The target is FAD assembly factor SdhE from an unclassified Devosia.

Target sequence: MTAGEEIAIRRKRLRYRAWHRGTKEMDLVLGPFADAHLENYDEAQLDKLEALMNEEDPPLLKWVLRQEEPPAHVDRSFLDLLIADHEARVAR

Starting nanobody binder, numbered sequentially along the chain: QVQLQESGGGLVQAGDSLRLSCAASGRTSSLSLMGWFRQAPGKEREFVAASGSDNVYADSVKGRFTISRNNAKNTVYLQMNSLKPEDTAVYYCVALENPSGSSSRRYNVKVYWGQGTQVTVSS

The two are predicted to dock like this:
């Protein structure tokens, strides 16, 4: 299996995880983001997304809705991108 | 309060370059992310590029567009090279104000959008 095949499989797995969070609210935060961005992500970017998706959904949703400050280990620049993407879709 | 003013849009031919600017004014010391989204007629607003701790690009523009930021001027730039008709859209500047670095107990990130600047690429 080549490195290109491994990253493609990883993208598919992460896209699946993004759409199957267990609540409609979280699916609609992460799913469209994954559809729009994941195909273009390198390993480092996939690591950042996976780290966010490994967080518990209740606090992650609060961070995206700007109701709670994320802890220090969360990549704030990456989370800000997710916030902007979500706002672009729900505002319009 | 933060106000964003885009400039640099216009009508160009395929293969040309344009440079978009977005100047932020107001309480700009807390801006964490500045970037660009675009919206073509009949399509959803889509991500183009962002400048935060790293520069991030949509795949459709990677290698052709370059985002840069002048913090002294609170301005973000989008250098658009090798433009294609598919790049035709209204380009919106976005900025996130995070009043953090403070001991705030609340997460008060605010999202600001510019009014947009039209980029039209004819073949």
């Amino acid at each position: 299996m080549t490195a290109g095949e491994e990253i493609a499989i990883r993208r598919k797995r992460l896209r699946y995880r993004a759409w199957h969070r267990g609540t409609k609210e979280m699916d609609l935060v992460l799913g469209p983001f994954a559809d729009a961005h994941l195909e273009n992500y390198d390993e480092a970017q996939l690591d950042k997304l996976e780290a966010l998706m490994n967080e518990e959904d209740p606090p992650l949703l609060k961070w995206v809705l700007r109701q709670e400050e994320p802890p220090a280990h969360v990549d704030r620049s990456f989370l800000d991108l997710l916030i902007a993407d979500h706002e672009a879709r729900v505002a319009r | 309060q933060v106000q964003l003013q885009e400039s640099g849009g216009g009508l160009v031919q395929a293969g040309d370059s344009l440079r978009l600017s977005c100047a932020a004014s107001g309480r700009t010391s807390s801006l964490s992310l500045m970037g660009w989204f675009r919206q073509a007629p009949g399509k959803e607003r889509e991500f183009v590029a962002a400048s935060g701790s790293d520069n991030v690009y949509a795949d459709s523009v990677k290698g052709r567009f370059t985002i840069s930021r002048n913090n002294a001027k609170n301005t973000v730039y989008l250098q658009m090279n090798s433009l294609k008709p598919e790049d035709t859209a209204v380009y919106y500047c976005v900025a996130l104000e995070n009043p953090s670095g403070s001991s705030s107990r609340r997460y008060n990130v605010k999202v600001y959008w510019g009014q947009g600047t039209q980029v039209t690429v004819s073949s």

Every structure and every effect on binding described here is computed by a model, not measured.

The first variant, V56Y, changes a valine in the binder's CDR2 that rests against target Leu81. Is predicted binding up, down or flat?

Prediction: Up, by a large margin. Tyr56 keeps Leu81 and also reaches target Tyr41, Gln45 and Phe78, while binder Asp54 trades a salt bridge with target Lys48 for a hydrogen bond to Gln45. The ring probably fills a largely hydrophobic patch that valine cannot span. This variant becomes the baseline.

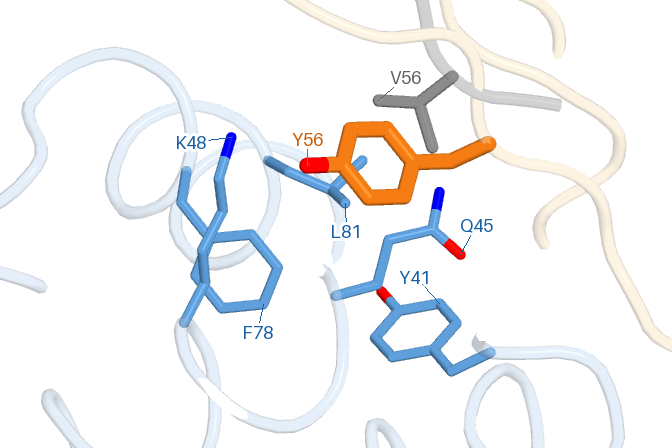
V56Y, with the old side chain in gray, the new one in orange, and target Tyr41, Gln45, Lys48, Phe78 and Leu81 in blue. In every panel, a dashed line is a polar contact in that particular model; the text follows the consensus of the predictions, so the two can differ.

Next door in CDR2, Asp54 now hydrogen-bonds to target Gln45. Does D54A leave predicted binding unchanged?

Prediction: No, it drops sharply. Ala54 finds no lasting partner, and the backbone of binder Asn55 also lets go of Gln45. The aspartate seems to anchor this turn in a way a methyl group cannot. Asp54 stays.

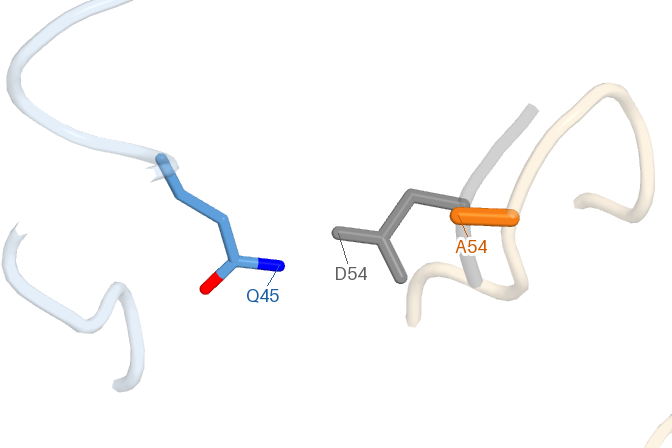
D54A beside target Gln45.

In the binder's CDR3, Arg106 only grazes target Gln67, Glu68 and Glu69. If the R106Y variant were built, would it be expected to outbind the baseline?

Prediction: Probably not; they would be about even. Tyr106 lies against Gln67, while binder Asn98 loses a hydrogen bond to target Arg76. Despite the acidic neighbors, the arginine's charge apparently adds little. The baseline stands.

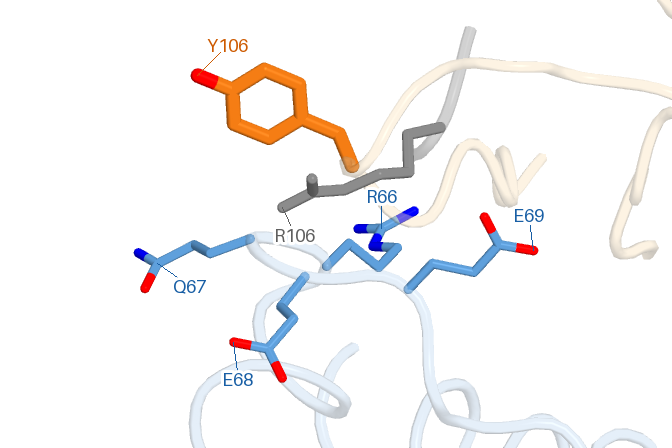
R106Y with target Arg66, Gln67, Glu68 and Glu69.

Binder Ser53, in CDR2, hydrogen-bonds to target Ser77 through both backbone and side chain, while Arg105, in CDR3, has no stable partner. Does S53D/R105G affect modelled binding?

Prediction: It seems to: binding improves. Asp53 rests on Ser77, though close to the like charge of target Asp75. Gly105 and binder Tyr107 form backbone-to-backbone hydrogen bonds with target Glu69 and Arg66 respectively, and binder Tyr56 gains a hydrogen bond to target Lys48. Glycine's flexibility may help CDR3 settle, but neither replacement can be credited alone. Both join the baseline.

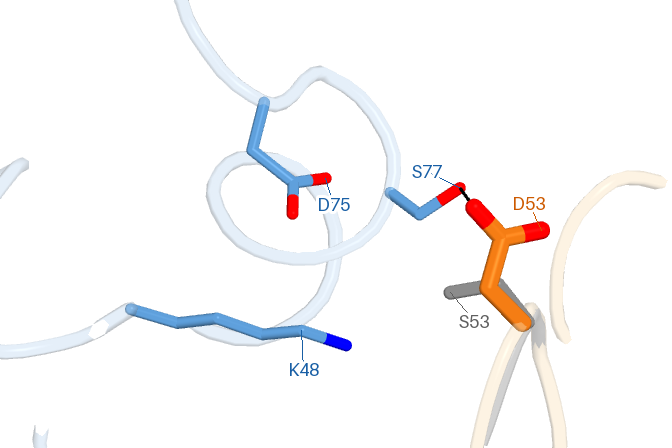
S53D with target Lys48, Asp75 and Ser77.

Val109 in CDR3 touches target Asp80 and hydrogen-bonds through its backbone to target Arg66. Is predicted binding gained or reduced with V109T?

Prediction: Neither; it is about the same. Threonine, similar in shape to valine, keeps the backbone bond, and its hydroxyl reaches target Arg76. Binder Gly105 loses its bond to target Glu69, however, so gains and losses may cancel. Val109 is retained.

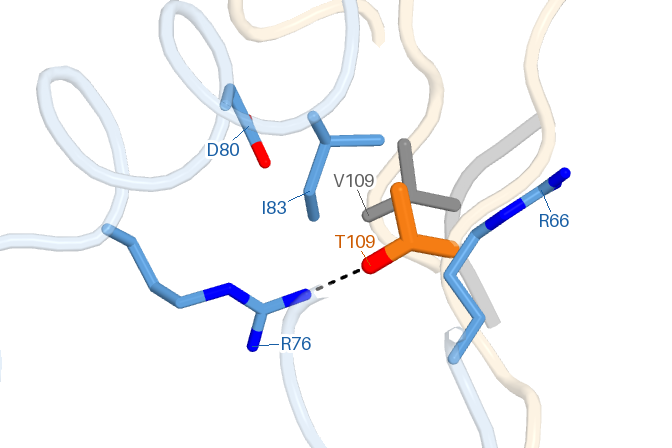
V109T with target Arg66, Arg76, Asp80 and Ile83.

Binder Tyr56 sits against target Tyr41, Gln45, Phe78 and Leu81 and hydrogen-bonds to Lys48. After Y56S, is predicted binding up, down or flat?

Prediction: Far down. Ser56 merely brushes Gln45 and Leu81, and binder Asp54 and Asn55 lose their bonds to Gln45. A hydroxyl without the ring presumably leaves the patch unfilled and the loop poorly supported. The baseline keeps its tyrosine.

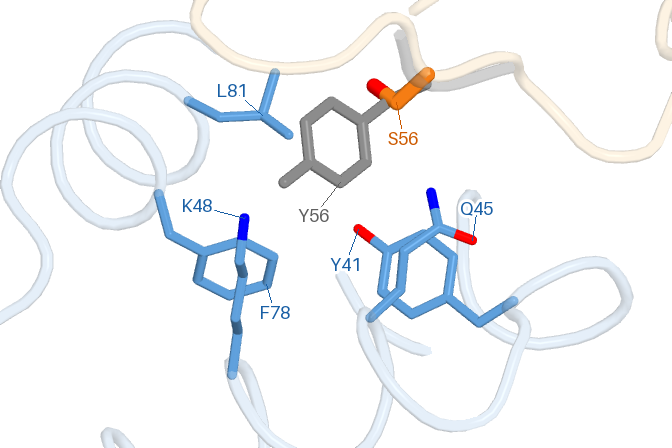
Y56S with target Tyr41, Gln45, Lys48, Phe78 and Leu81.

The backbone of Ala58 in CDR2 hydrogen-bonds to target Asn40, and Val111 in CDR3 leans on target Glu87. Does A58N/V111W leave modelled binding unchanged?

Prediction: No, it goes down. Asn58 loses that bond and hardly reaches target Ala36. Trp111 lies on target Asp80 and Ala84, while binder Ser32 and Leu96 lose their contacts with Asp80 and Ala84 respectively. Either larger side chain could be crowding the interface. Neither is kept.

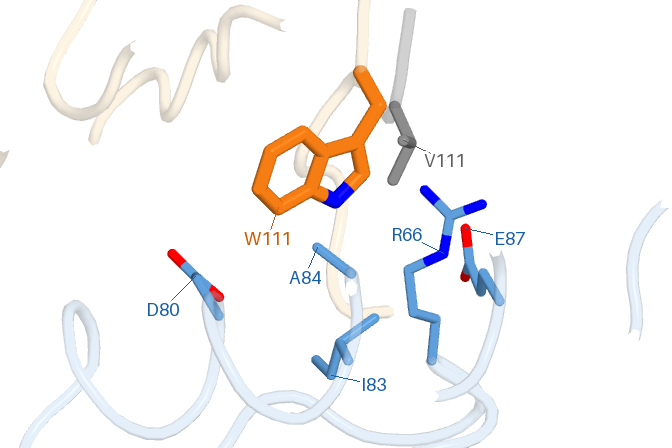
V111W with target Arg66, Asp80, Ile83, Ala84 and Glu87.

Asn55 in CDR2 meets target Gln45 through a backbone hydrogen bond. Would an N55K variant be expected to beat the baseline?

Prediction: Probably not; the two would be level. Lys55 makes the same bond and adds nothing new. A contact made by the main chain can often tolerate a different side chain, as it seems to here. The baseline is unchanged.

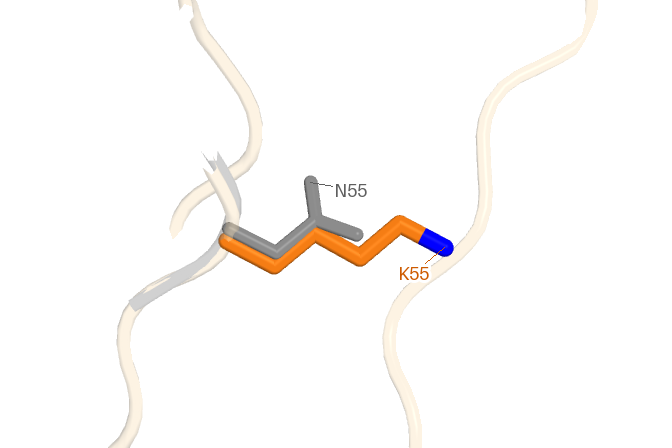
N55K, with no target residue near enough to be drawn.

Binder Ala58 likewise uses its backbone, in this case to reach target Asn40. Does A58G affect predicted binding?

Prediction: It appears to: binding improves. Gly58 keeps the same hydrogen bond, so the contacts do not explain the gain. Removing the methyl group might let the backbone adopt a more comfortable shape. Gly58 enters the baseline.

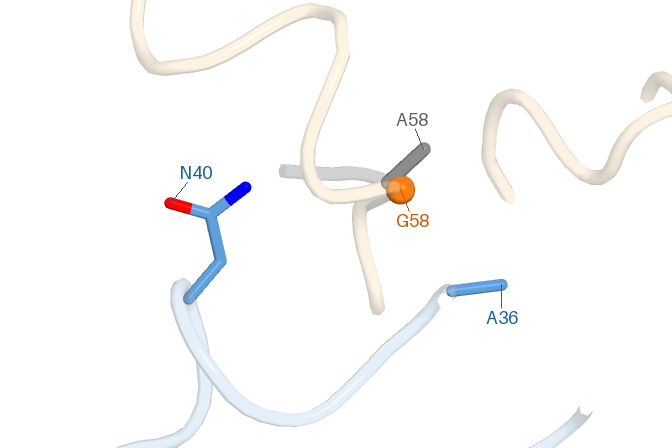
A58G with target Ala36 and Asn40.

Ser32 in CDR1 and Tyr107 in CDR3 both hydrogen-bond to target Asp80. Tyr107 also bonds to the backbone of target Arg66 and lies against Arg66, Glu69, Pro70, Leu79 and Ile83. Is modelled binding gained or reduced with S32A/Y107R?

Prediction: Reduced. Ala32 scarcely touches Asp80. Arg107 forms a salt bridge with it, but approaches the like-charged target Arg76 and gives up Leu79, Ile83 and the backbone bond. The salt bridge may not repay those losses, though the two replacements cannot be separated here. Both are dropped.

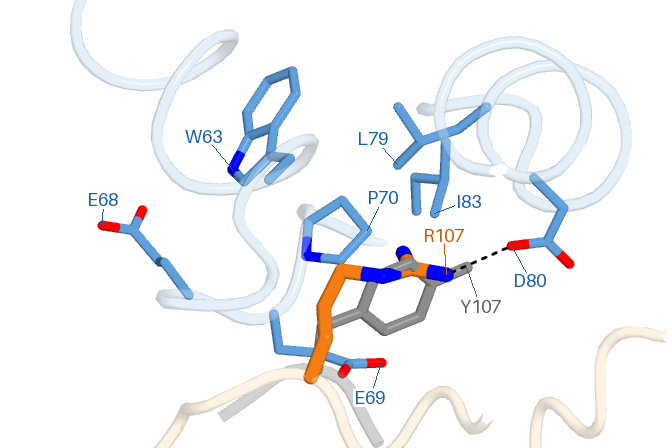
Y107R with target Trp63, Glu68, Glu69, Pro70, Leu79, Asp80 and Ile83.

Asn98 in CDR3 is another hydrogen-bond partner of target Asp80. Does N98Y send predicted binding up or down, or leave it flat?

Prediction: Roughly flat. Tyr98 preserves a hydrogen bond to Asp80 and also presses against it, while binder Leu96 slips off target Ala84. Either polar side chain seems adequate, with no clear return on the added bulk. Asn98 remains.

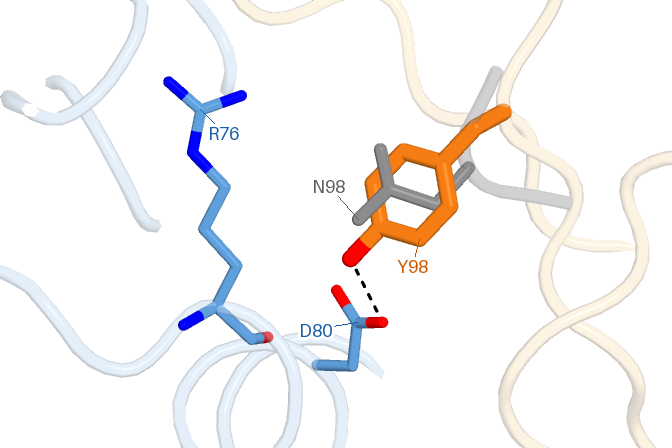
N98Y with target Arg76 and Asp80.

Binder Tyr56 covers the target patch around Phe78 and Leu81, and binder Tyr107 spans target Arg66, Pro70, Leu79, Asp80 and Ile83. Does Y56H/Y107M leave predicted binding unchanged?

Prediction: No, it falls steeply. His56 still meets Tyr41, Phe78 and Leu81, and hydrogen-bonds to Tyr41, but loses Gln45 and Lys48. Met107 touches only Arg66 and Glu68, and binder Asp53 loses a salt bridge with target Lys48. Both replacements probably fit less fully than tyrosine, though their shares of the loss are unknown. The baseline holds.

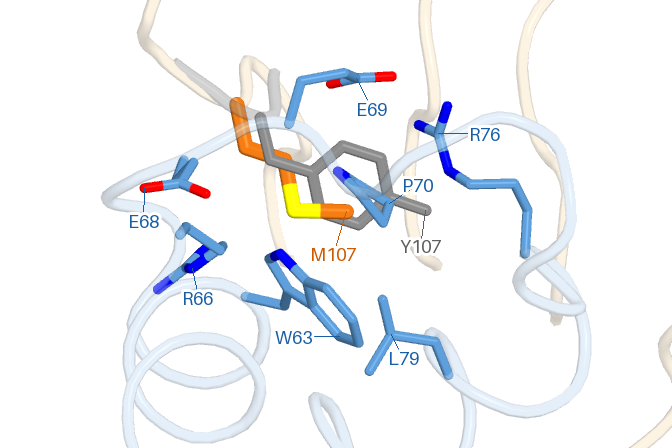
Y107M with target Trp63, Arg66, Glu68, Glu69, Pro70, Arg76 and Leu79.

Y56T/G105H changes that same CDR2 tyrosine, along with the CDR3 glycine whose backbone pairs with target Glu69. If built, would this variant be expected to outdo the baseline?

Prediction: Probably not; it would fall far short. The model cannot place this binder reliably, so no new contacts can be described. The result fits the poor showing of other small residues at position 56, but His105 may contribute too. Neither replacement is carried forward.

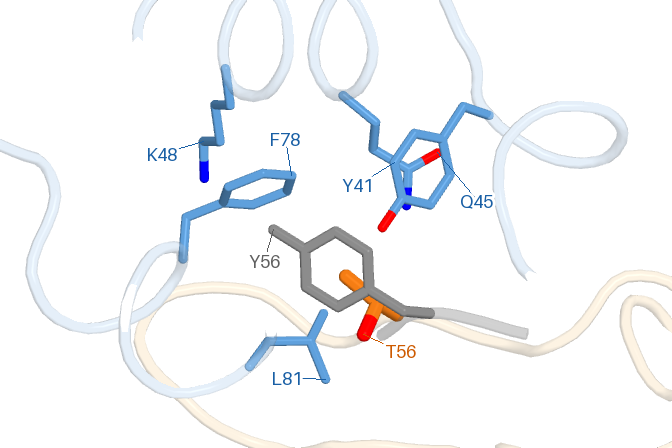
Y56T with target Tyr41, Gln45, Lys48, Phe78 and Leu81.

Y107E alters only the CDR3 tyrosine, which bonds to target Arg66 and Asp80 and rests on Pro70, Leu79 and Ile83. Does it affect modelled binding?

Prediction: It seems to: binding weakens. Glu107 retains only contact with Arg66, and binder Gly105 loses its bond to target Glu69. Glutamate is probably a poor match for a site that combines nonpolar surface with acidic residues. As with arginine and methionine, the tyrosine's broad coverage is lost. Tyr107 stays.

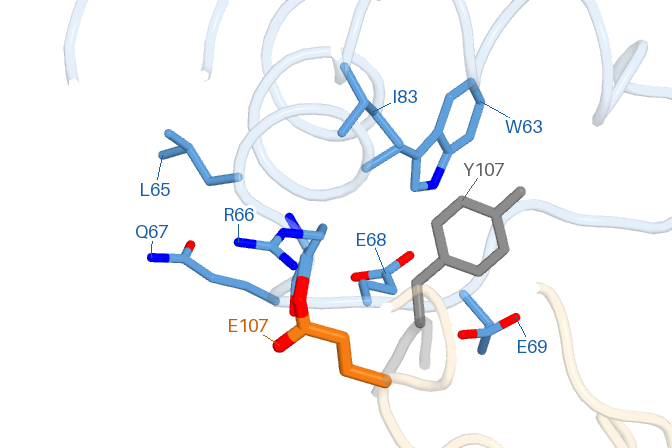
Y107E with target Trp63, Arg66, Glu68, Glu69 and Ile83.

Back in CDR1, Ser32 hydrogen-bonds to target Asp80. Is predicted binding gained or reduced with S32R?

Prediction: Neither; it barely moves. Arg32 forms no persistent contact, despite the opposite charge on offer. The serine's bond thus looks dispensable, which hints that Y107R was the costlier half of S32A/Y107R. The baseline keeps Ser32.

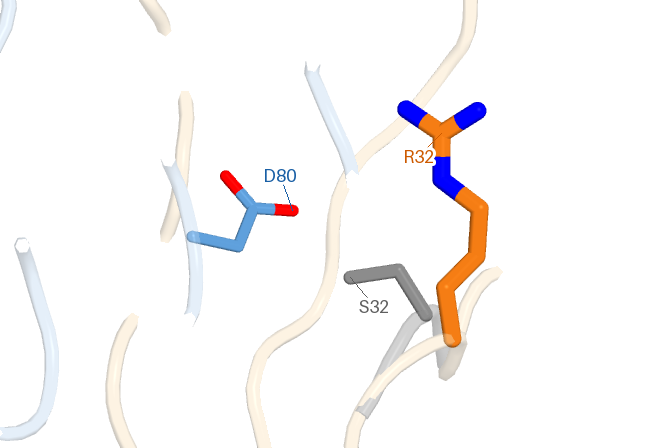
S32R beside target Asp80.

Lys110 in CDR3 makes only glancing contact with target Arg66. With K110R, is predicted binding up, down or flat?

Prediction: Essentially flat. Arg110 is just as marginal a contact. Exchanging one long, positive side chain for another at the edge of the interface probably changes little that the target encounters. Lys110 is retained.

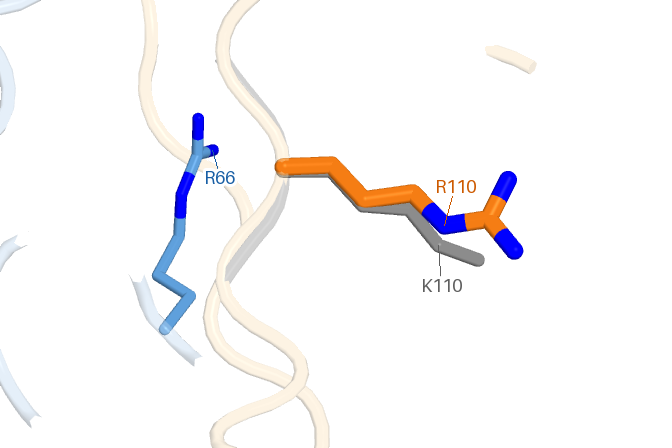
K110R beside target Arg66.

Binder Val109 still touches target Asp80 and bonds through its backbone to target Arg66. Does V109I leave modelled binding unchanged?

Prediction: No, it goes down. Ile109 keeps its backbone bond, but its side chain contacts Arg66 instead of Asp80. Binder Asn98, Gly105 and Tyr107 lose hydrogen bonds to target Asp80, Glu69 and Arg66 respectively. Since valine-sized threonine is tolerated, the extra carbon may be nudging CDR3 out of position. Val109 stays.

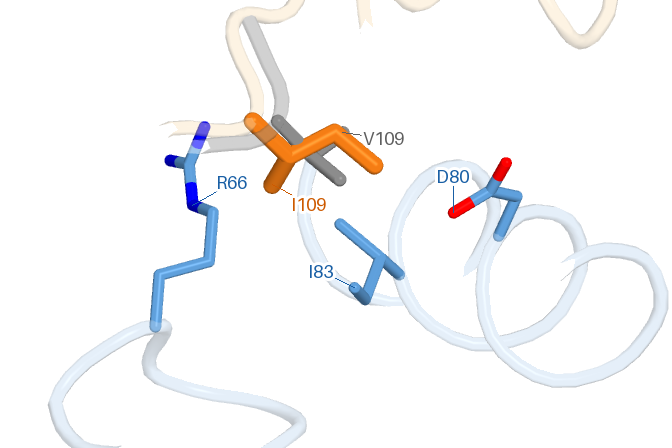
V109I with target Arg66, Asp80 and Ile83.

The best design overall carries S53D/V56Y/A58G/R105G. It is predicted to bind far better than the starting nanobody, and its interface is modelled with confidence.

Final sequence: QVQLQESGGGLVQAGDSLRLSCAASGRTSSLSLMGWFRQAPGKEREFVAASGDDNYYGDSVKGRFTISRNNAKNTVYLQMNSLKPEDTAVYYCVALENPSGSSSGRYNVKVYWGQGTQVTVSS

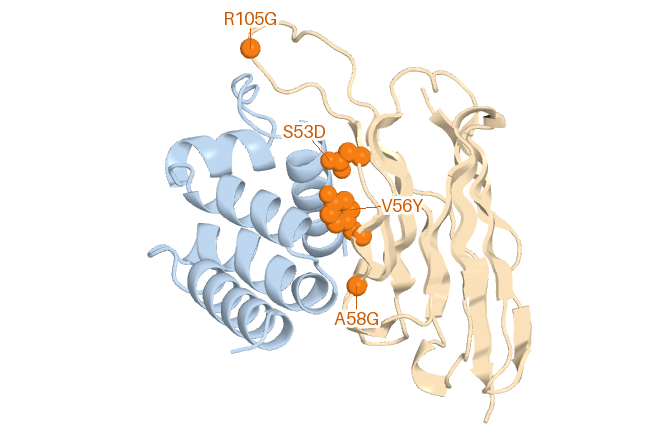
The final complex, with the target in pale blue, the binder in pale orange and side chains that differ from the start as orange spheres.

Against this target, the predictions favor tyrosines at two binder positions. Tyr56 covers target Tyr41, Gln45, Phe78 and Leu81 while bonding to Lys48. Tyr107 spans the target's Arg66 loop and the helix bearing Leu79, Asp80 and Ile83. Around them, the predictions favor aspartate at binder position 54 to hold target Gln45, glycine at 58 beside target Asn40, and a valine-sized residue at 109. Asp53 and Gly105 are supported only as a pair. Binder framework residues Phe37, Arg45, Phe47 and Trp113 also contact the target's helices, but are never varied.

Binder positions 32, 55, 98, 106 and 110 each tolerate a replacement without predicted gain. The changes to avoid, by these predictions, are a small side chain at 56, alanine at 54, a charged residue in place of Tyr107, extra bulk at 109, and enlarging 58 and 111 together.